The target is a DUF4440 domain-containing protein from Actinomycetota.

Target sequence: MDATAGIHEGNEKFKRAVREADSATPPSLYTRDGKILPPNADAVSGSDSIADFWESFFELGITEARPVTQEVIPMGEYALEVGEFSVFSKDDLVDRGKIMVLWKKEDGVWKMHRDTWNSSVPLPEP

Starting nanobody, numbered sequentially like the target: QVQLQESGGGLVQPGGSLRLSCAASGRTSSLFAYGWFRQAPGKGREFVASIRGDGGRTDYTDSVKGRFTISRDNAKNTMYLQMNNLKPEDTATYYCARGFAFFSLPSTERFKHWGQGTQVTVSS

Folding the sequences together gives this model.
């Protein structure tokens, strides 16, 4: 499966997990040594910590995430995805921004290796 | 479901001090952010202060900077707002809230869980 198709499949699994509040499946969407690199928080690694990250996400009321891939740069067993995201609590937009995700083909499956994003919503002025 | 419960409100003279507490049920996480909002009669809820779940970054609205201090005790899952040099315009119902550490907005959209509120009245 080429990188674009593999990233699409991975993003569809991610979107479904969010809609179903499924914190058990998401660690398998990351490579064995994959990391989540959120803004304003420490990096997250390891299957238990990745599940906890997503469980916290759902506990805070997020019901939908919409990643939109804009660019895929294949580099052999790696691929760089650049795009945008929006996240929702029911009908309310909670955040929007940019993603840059390094994907890695692991055991024939494209998985997130380094998952990072940042908000496009400006901070309030001091 | 997480529950947030404020305490420490009351009647105080101008120049006085109060400390508000917000006890949260449920688990703690460095991915959470906690905040205080206030609402005076006939007005909307306005941001007062926020703190990350790890106790690091704090933010304050301009009118309370230097007078109010937000802090957190993660072991007790409790957030505090120390309010010094209180003024009549600080009179409001104060609400605590919990939301996302990694969202930068000090707005109500960032916070999904809310307490019931505690009244602070600053009057002679």
């Amino acid at each position: 499966m080429d990188a674009t198709a593999g990233i699409h499949e991975g993003n569809e699994k991610f979107k479904r997990a969010v809609r179903e509040a499924d914190s058990a499946t998401p660690p398998s969407l990351y490579t064995r040594d994959g990391k989540i690199l959120p803004p304003n928080a420490d990096a997250v690694s390891g299957s238990d910590s990745i599940a906890d990250f997503w469980e916290s996400f759902f506990e805070l009321g997020i019901t939908e995430a919409r990643p939109v891939t804009q660019e895929v740069i294949p580099m052999g067993e790696y691929a760089l995805e650049v795009g945008e995201f929006s996240v929702f609590s029911k009908d309310d937009l909670v955040d929007r921004g940019k993603i840059m995700v390094l994907w890695k083909k692991e055991d024939g499956v494209w998985k997130m290796h380094r998952d990072t994003w940042n908000s496009s919503v400006p901070l309030p002025e001091p | 479901q997480v529950q947030l419960q404020e305490s420490g409100g009351g009647l105080v003279q101008p120049g006085g001090s109060l400390r508000l507490s917000c006890a949260a049920s449920g688990r703690t996480s460095s991915l959470f952010a906690y905040g205080w909002f206030r609402q005076a009669p006939g007005k909307g809820r306005e941001f007062v202060a926020s703190i990350r779940g790890d106790g690091g970054r704090t933010d304050y609205t301009d009118s309370v900077k230097g007078r109010f201090t937000i802090s957190r005790d993660n072991a007790k899952n409790t957030m505090y707002l120390q309010m010094n040099n209180l003024k009549p315009e600080d009179t409001a119902t104060y609400y605590c809230a919990r939301g996302f550490a990694f969202f930068s907005l000090p707005s109500t959209e960032r916070f999904k869980h809310w307490g019931q509120g505690t009244q602070v009245t600053v009057s002679s």

All structures here are predictions, and each binding outcome was computed from a modelled interface rather than measured.

## Round 1: S104N, P106R and F111Y

The starting nanobody could not be placed reliably on the target, so its contacts were unknown. Three mutations in its CDR3 loop, S104N, P106R and F111Y, together raised predicted affinity and were kept.

N104 lay against the target's L123 and P124, while R106 and Y111 made no consistent contact. The new contact may have helped, but so may a change in loop shape from replacing the proline.

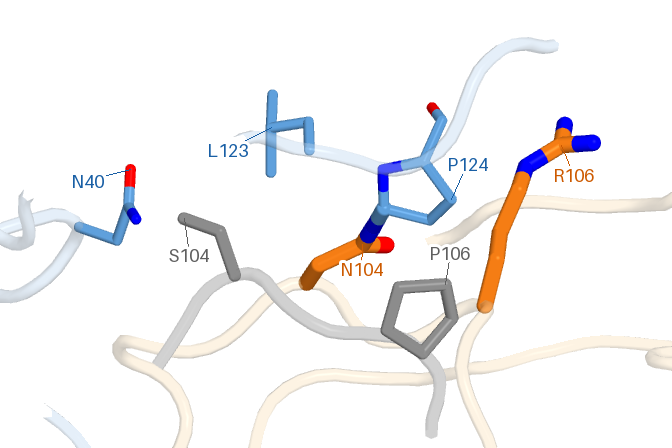
S104N and P106R, with old side chains in gray, new ones in orange, and target residues N40, L123 and P124 in blue. In every panel, a dashed line is a polar contact in that particular model; the text follows the consensus of the predictions, so the two can differ.

## Round 2: F100L and K112L

In CDR3, F100L replaced a ring resting on the target's F57 and L60, and K112L replaced a lysine hydrogen-bonded to the target's S89. Predicted affinity held about steady, and neither mutation was kept.

L100 had the same partners as before, and L112 met the target's L60 and V94. Elsewhere, the binder's R106 and H113 gained contacts, but its F102 lost a backbone hydrogen bond to target N40. Gains and losses may have cancelled.

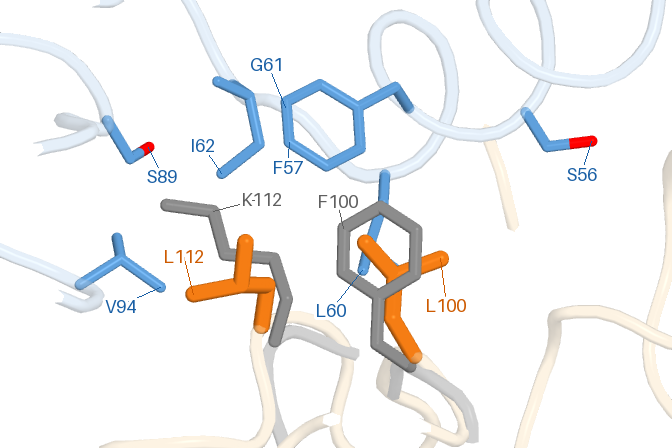
F100L and K112L with target residues S56, F57, L60, G61, I62, S89 and V94.

## Round 3: R98N

R98N removed a CDR3 arginine that formed a salt bridge with the target's E59. The variant was a poorer predicted binder and was dropped.

It had no dependable pose. Short, neutral asparagine probably could not replace the charge pairing with the target helix.

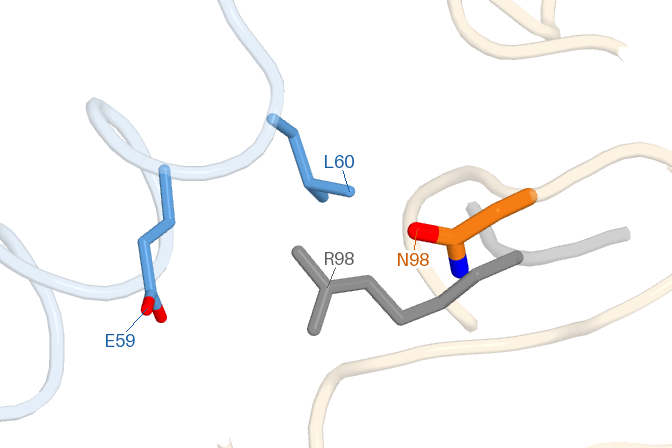
R98N with target residues E59 and L60.

## Round 4: L31F and F100L

L31F enlarged a CDR1 residue touching the target's F53, while F100L shrank the CDR3 residue on its F57 and L60. Predicted binding was essentially unchanged, so the pair was set aside.

F31 spread across target V44, D52, F53 and S56, and L100 added S56. Possibly offsetting this, the binder's V2 left target E59, and its F102 again lost the bond to N40.

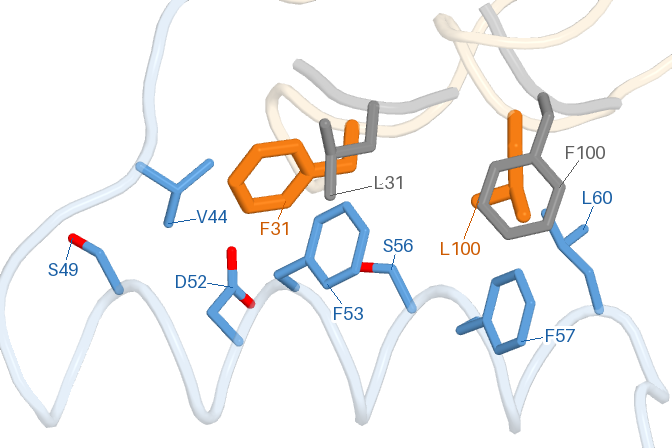
L31F and F100L with target residues V44, S49, D52, F53, S56, F57 and L60.

## Round 5: L31F

Next, L31F alone replaced the leucine beside the target's F53. Predicted affinity stayed level with the best design so far, and leucine remained.

The ring again reached target V44, D52, F53 and S56, and the binder's V2 again lost E59. Covering more surface was not enough by itself.

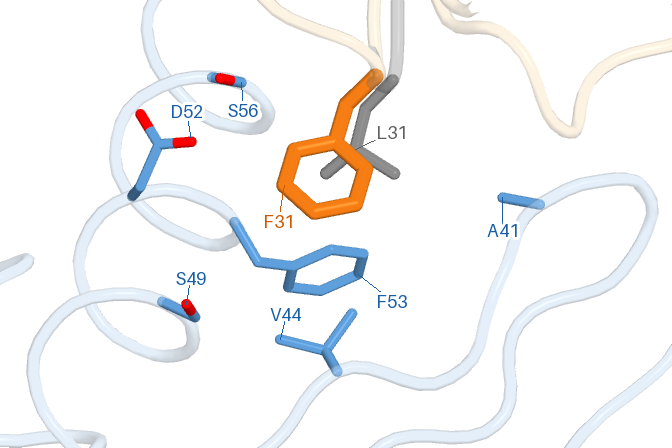
L31F with target residues A41, V44, S49, D52, F53 and S56.

## Round 6: F32R, R52D and R57H

F32R put a charge where a CDR1 ring lay on the target's S56 and L60. In CDR2, R52D and R57H replaced arginines that respectively pressed against and grazed target N40. The trio was predicted to destabilize the complex severely and was discarded.

No reliable pose emerged. A charge beside hydrophobic L60 could have been costly, as could the charge reversal near N40, but the effects could not be separated.

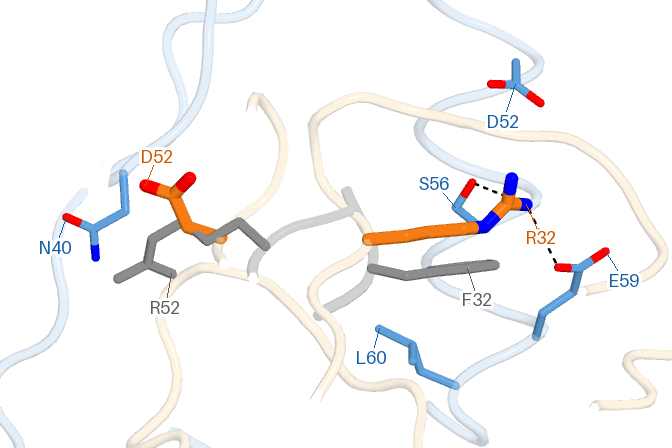
F32R and R52D with target residues N40, D52, S56, E59 and L60.

## Round 7: R27V and K112Y

R27V removed a CDR1 arginine that formed salt bridges with the target's D52 and E59, touched E55 and hydrogen-bonded to S56. K112Y replaced the lysine bonded to target S89. Predicted affinity fell sharply, and both were dropped.

The nanobody's placement became uncertain. Valine cannot pair with the acidic side of a helix, which makes R27V a plausible cause, although the bulky tyrosine may have contributed.

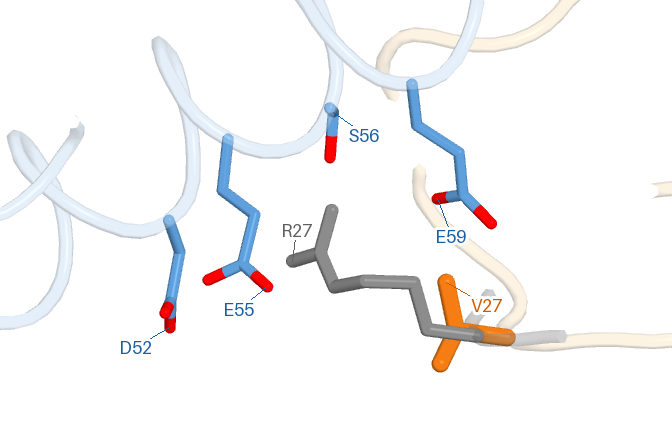
R27V with target residues D52, E55, S56 and E59.

## Round 8: G99M and R110F

In CDR3, G99M added a side chain to a glycine that skimmed the target's L60, and R110F replaced an arginine hydrogen-bonded to the backbone of target V94. The variant was predicted to bind more weakly and was not kept.

Without a trustworthy pose, the cause stayed open. Methionine may have crowded the loop, and a phenylalanine side chain cannot donate arginine's hydrogen bond.

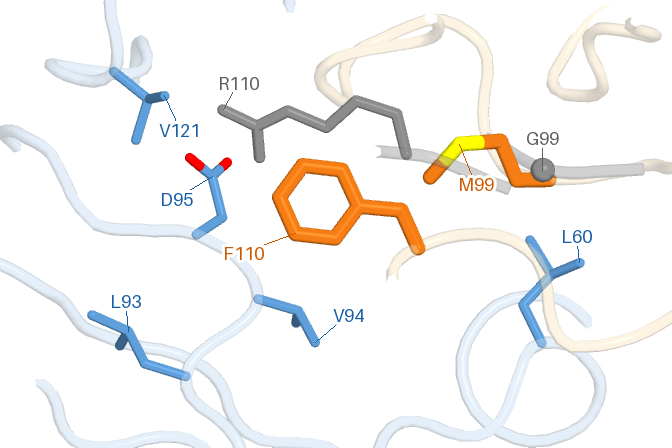
G99M and R110F with target residues L60, L93, V94, D95 and V121.

## Round 9: S30R and L31F

S30R changed a CDR1 serine with no regular target partner, and L31F again replaced the leucine on target F53. Together they were predicted to stabilize the complex, giving a new best design so far.

F31 covered the same patch as before, and R30 brushed target D42, A43, V44 and S49. The binder's D54 gained a hydrogen bond to the backbone of target D42, and its F100 reached F53. Since L31F alone had been neutral, S30R evidently tipped the balance, perhaps by adding positive charge near acidic residues. Whether it needed F31 was not tested.

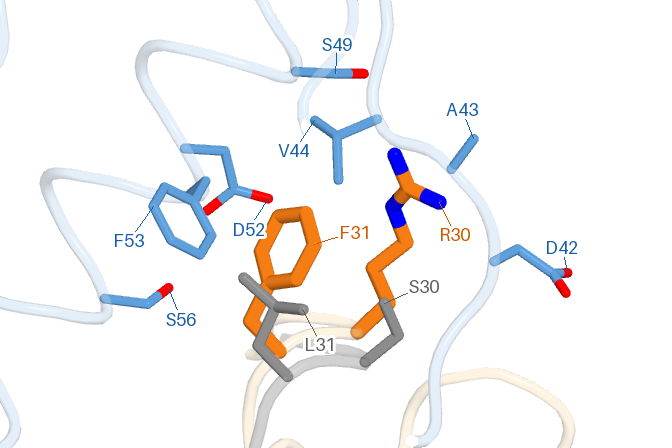
S30R and L31F with target residues D42, A43, V44, S49, D52, F53 and S56.

## Round 10: S107D

S107D put an acid in place of a CDR3 serine in glancing contact with the target's P124. Predicted affinity hardly moved, so serine stayed.

D107 sat more fully against P124, but proline offers a carboxylate no charge partner, which may explain the lack of benefit.

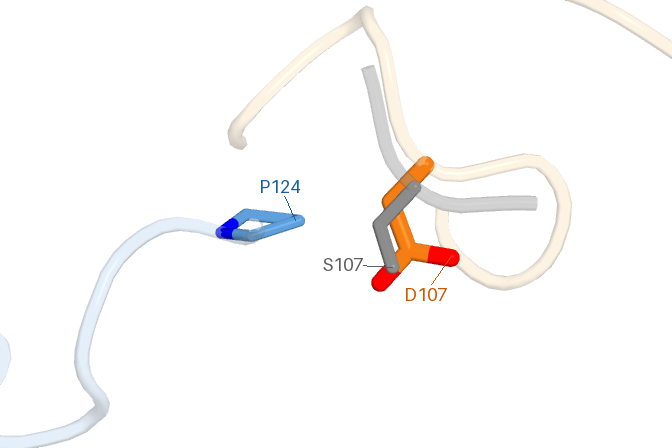
S107D with target residue P124.

## Round 11: N104Y

N104Y revisited the CDR3 position lying on the target's L123 and P124. The variant was predicted to bind more tightly and was carried forward.

Y104 had the same two partners, while the binder's F100 traded target F53 for I62. A broad aromatic ring probably suited the nonpolar leucine and proline better than a small polar amide did.

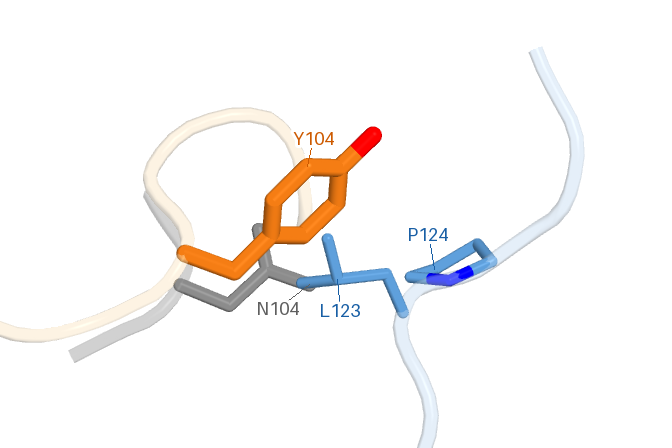
N104Y with target residues L123 and P124.

## Round 12: R30P, R57S and F100L

R30P replaced the arginine brushing target D42 through V44 and S49. R57S removed an arginine by then hydrogen-bonded to the backbone of target N40, and F100L shrank the ring on target S56, F57, L60 and I62. Predicted affinity fell, and all three were rejected.

P30 only grazed target D52, S57 had no lasting contact, and L100 no longer reached I62. Each position gave something up, so any could have mattered.

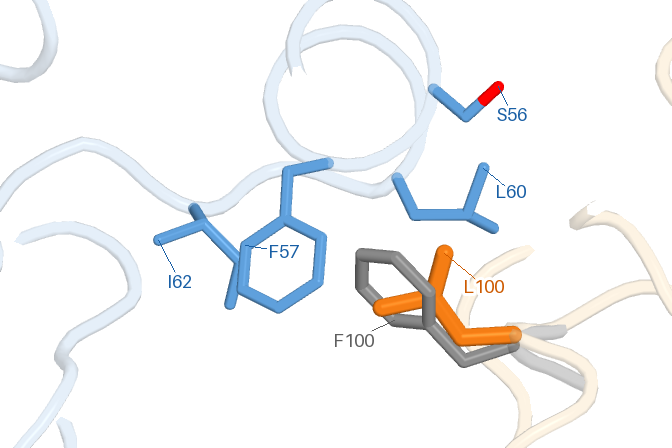
F100L with target residues S56, F57, L60 and I62.

## Round 13: A101I and K112L

In CDR3, A101I enlarged an alanine that lightly touched target N40, and K112L replaced a lysine that now rested on target L60. The result was a better predicted binder and became the best design so far.

I101 settled against the target's A41, and L112 against its V94. Polar contacts shifted too: the binder's R30 and R52 gained hydrogen bonds to target S49 and N40, while its S29 lost one to D52. Binder R27 gave up its S56 bond and E59 salt bridge for a backbone bond to E59.

Added hydrophobic packing probably helped. K112L had brought no gain alongside F100L, which hints at a role for I101, but neither mutation was tested alone.

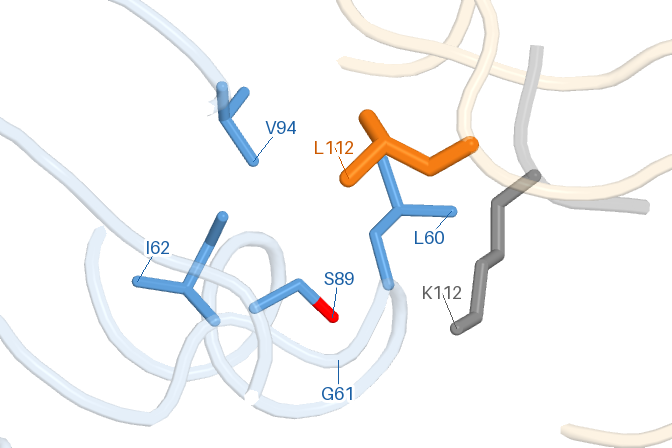
K112L with target residues L60, G61, I62, S89 and V94.

## Round 14: F31L, I101G and E109G

F31L removed the ring covering target V44, D52, F53 and S56, I101G stripped the side chain on target A41, and E109G changed a residue with no consistent contact. The variant was predicted to bind far more weakly and was discarded.

L31 held only F53 and S56, G101 merely skimmed target N40, and G109 still had no steady partner. The binder's S29 gained a hydrogen bond, but R30 and R52 lost theirs and F102 left A41. The smaller side chains may have loosened their neighbours, and two new glycines may have made CDR3 too flexible.

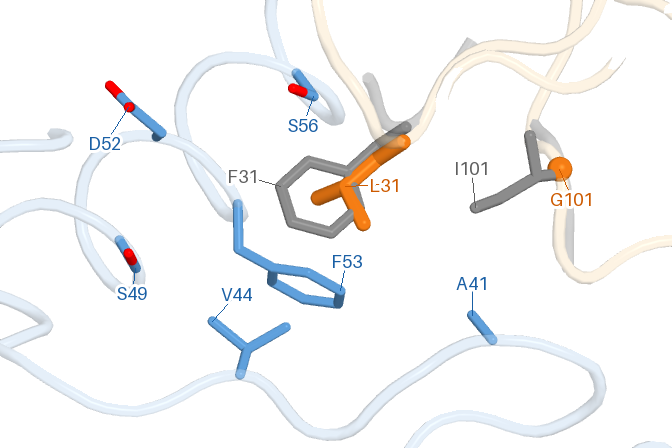
F31L and I101G with target residues A41, V44, S49, D52, F53 and S56.

## Round 15: G26A and Y104Q

G26A altered a CDR1 glycine just touching target E59, and Y104Q replaced the ring on target L123 and P124. The pair was predicted to destabilize the complex and was not kept.

A26 made no steady contact, and Q104 retained only L123. This fit the earlier preference for tyrosine over an amide, though G26A may have shared the blame.

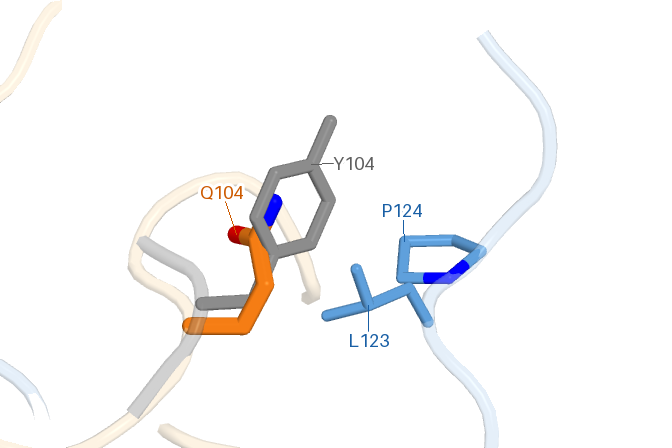
Y104Q with target residues L123 and P124.

## Round 16: F31L, I101A and R110G

F31L and I101A trimmed the side chains on the target's F53 patch and A41. R110G removed an arginine that bonded to the backbone of target V94, formed a salt bridge with D95 and leaned on V121. Predicted affinity fell steeply, and the mutations were dropped.

L31 lost V44 and D52, A101 only brushed target N40, and G110 held none of the arginine's contacts. As in round 14, the binder's R30 lost its S49 bond and F102 left A41. New contacts from its V2, S29 and R98 apparently could not compensate.

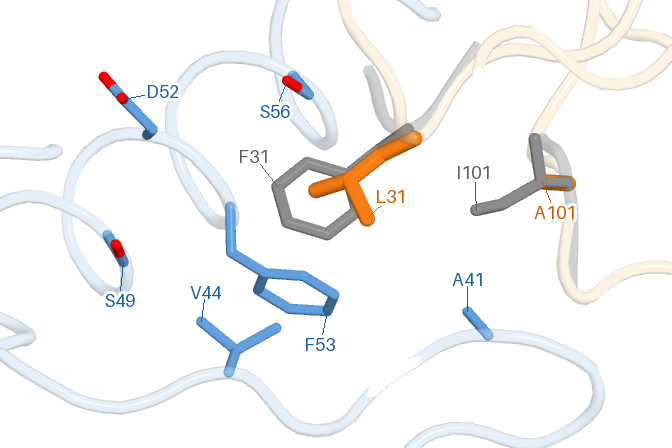
F31L and I101A with target residues A41, V44, S49, D52, F53 and S56.

## What this target wants from a binder

The best design overall came from round 13 and carried S30R, L31F, A101I, S104Y, P106R, F111Y and K112L. It was a far better predicted binder than the start, with a confidently modelled interface.

Final sequence: QVQLQESGGGLVQPGGSLRLSCAASGRTSRFFAYGWFRQAPGKGREFVASIRGDGGRTDYTDSVKGRFTISRDNAKNTMYLQMNNLKPEDTATYYCARGFIFFYLRSTERYLHWGQGTQVTVSS

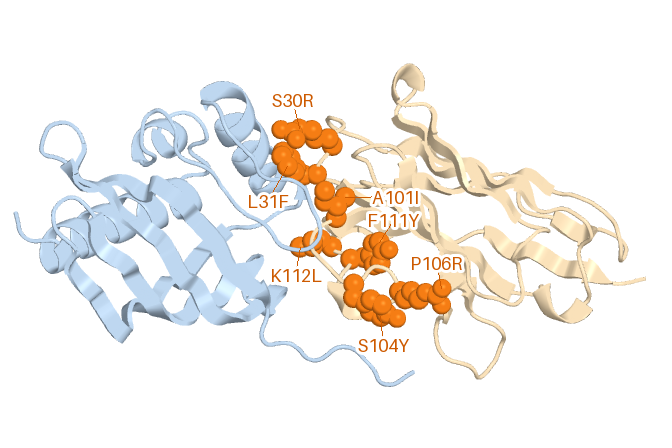
The whole final complex, with the target in pale blue, the binder in pale orange and side chains that differ from the start as orange spheres.

The predictions favor aromatic side chains against the target helix bearing F53, S56, F57 and L60, supplied by the binder's F31, F32, F100 and F102. Around that core they favor further nonpolar packing: binder I101 on target A41, F103 and L112 on V94, and Y104 on L123 and P124. Tyrosine at 104 has the cleanest evidence, having raised predicted affinity as a single mutation.

Arginines carry much of the polar interface. Binder R27, R30 and R98 sit along the same helix, with its acidic D52 and E59, while R52 bonds to the backbone of target N40 and R110 engages V94 and D95. The binder's H113 adds a hydrogen bond to the backbone of target L60.

The predictions disfavor removing these arginines, putting a charge at binder position 32, shrinking 31 and 101 together, or placing an amide at 104. Apart from R98N and the comparison of asparagine with tyrosine at 104, these warnings rest on combined mutations, so they apply most firmly to the combinations tried.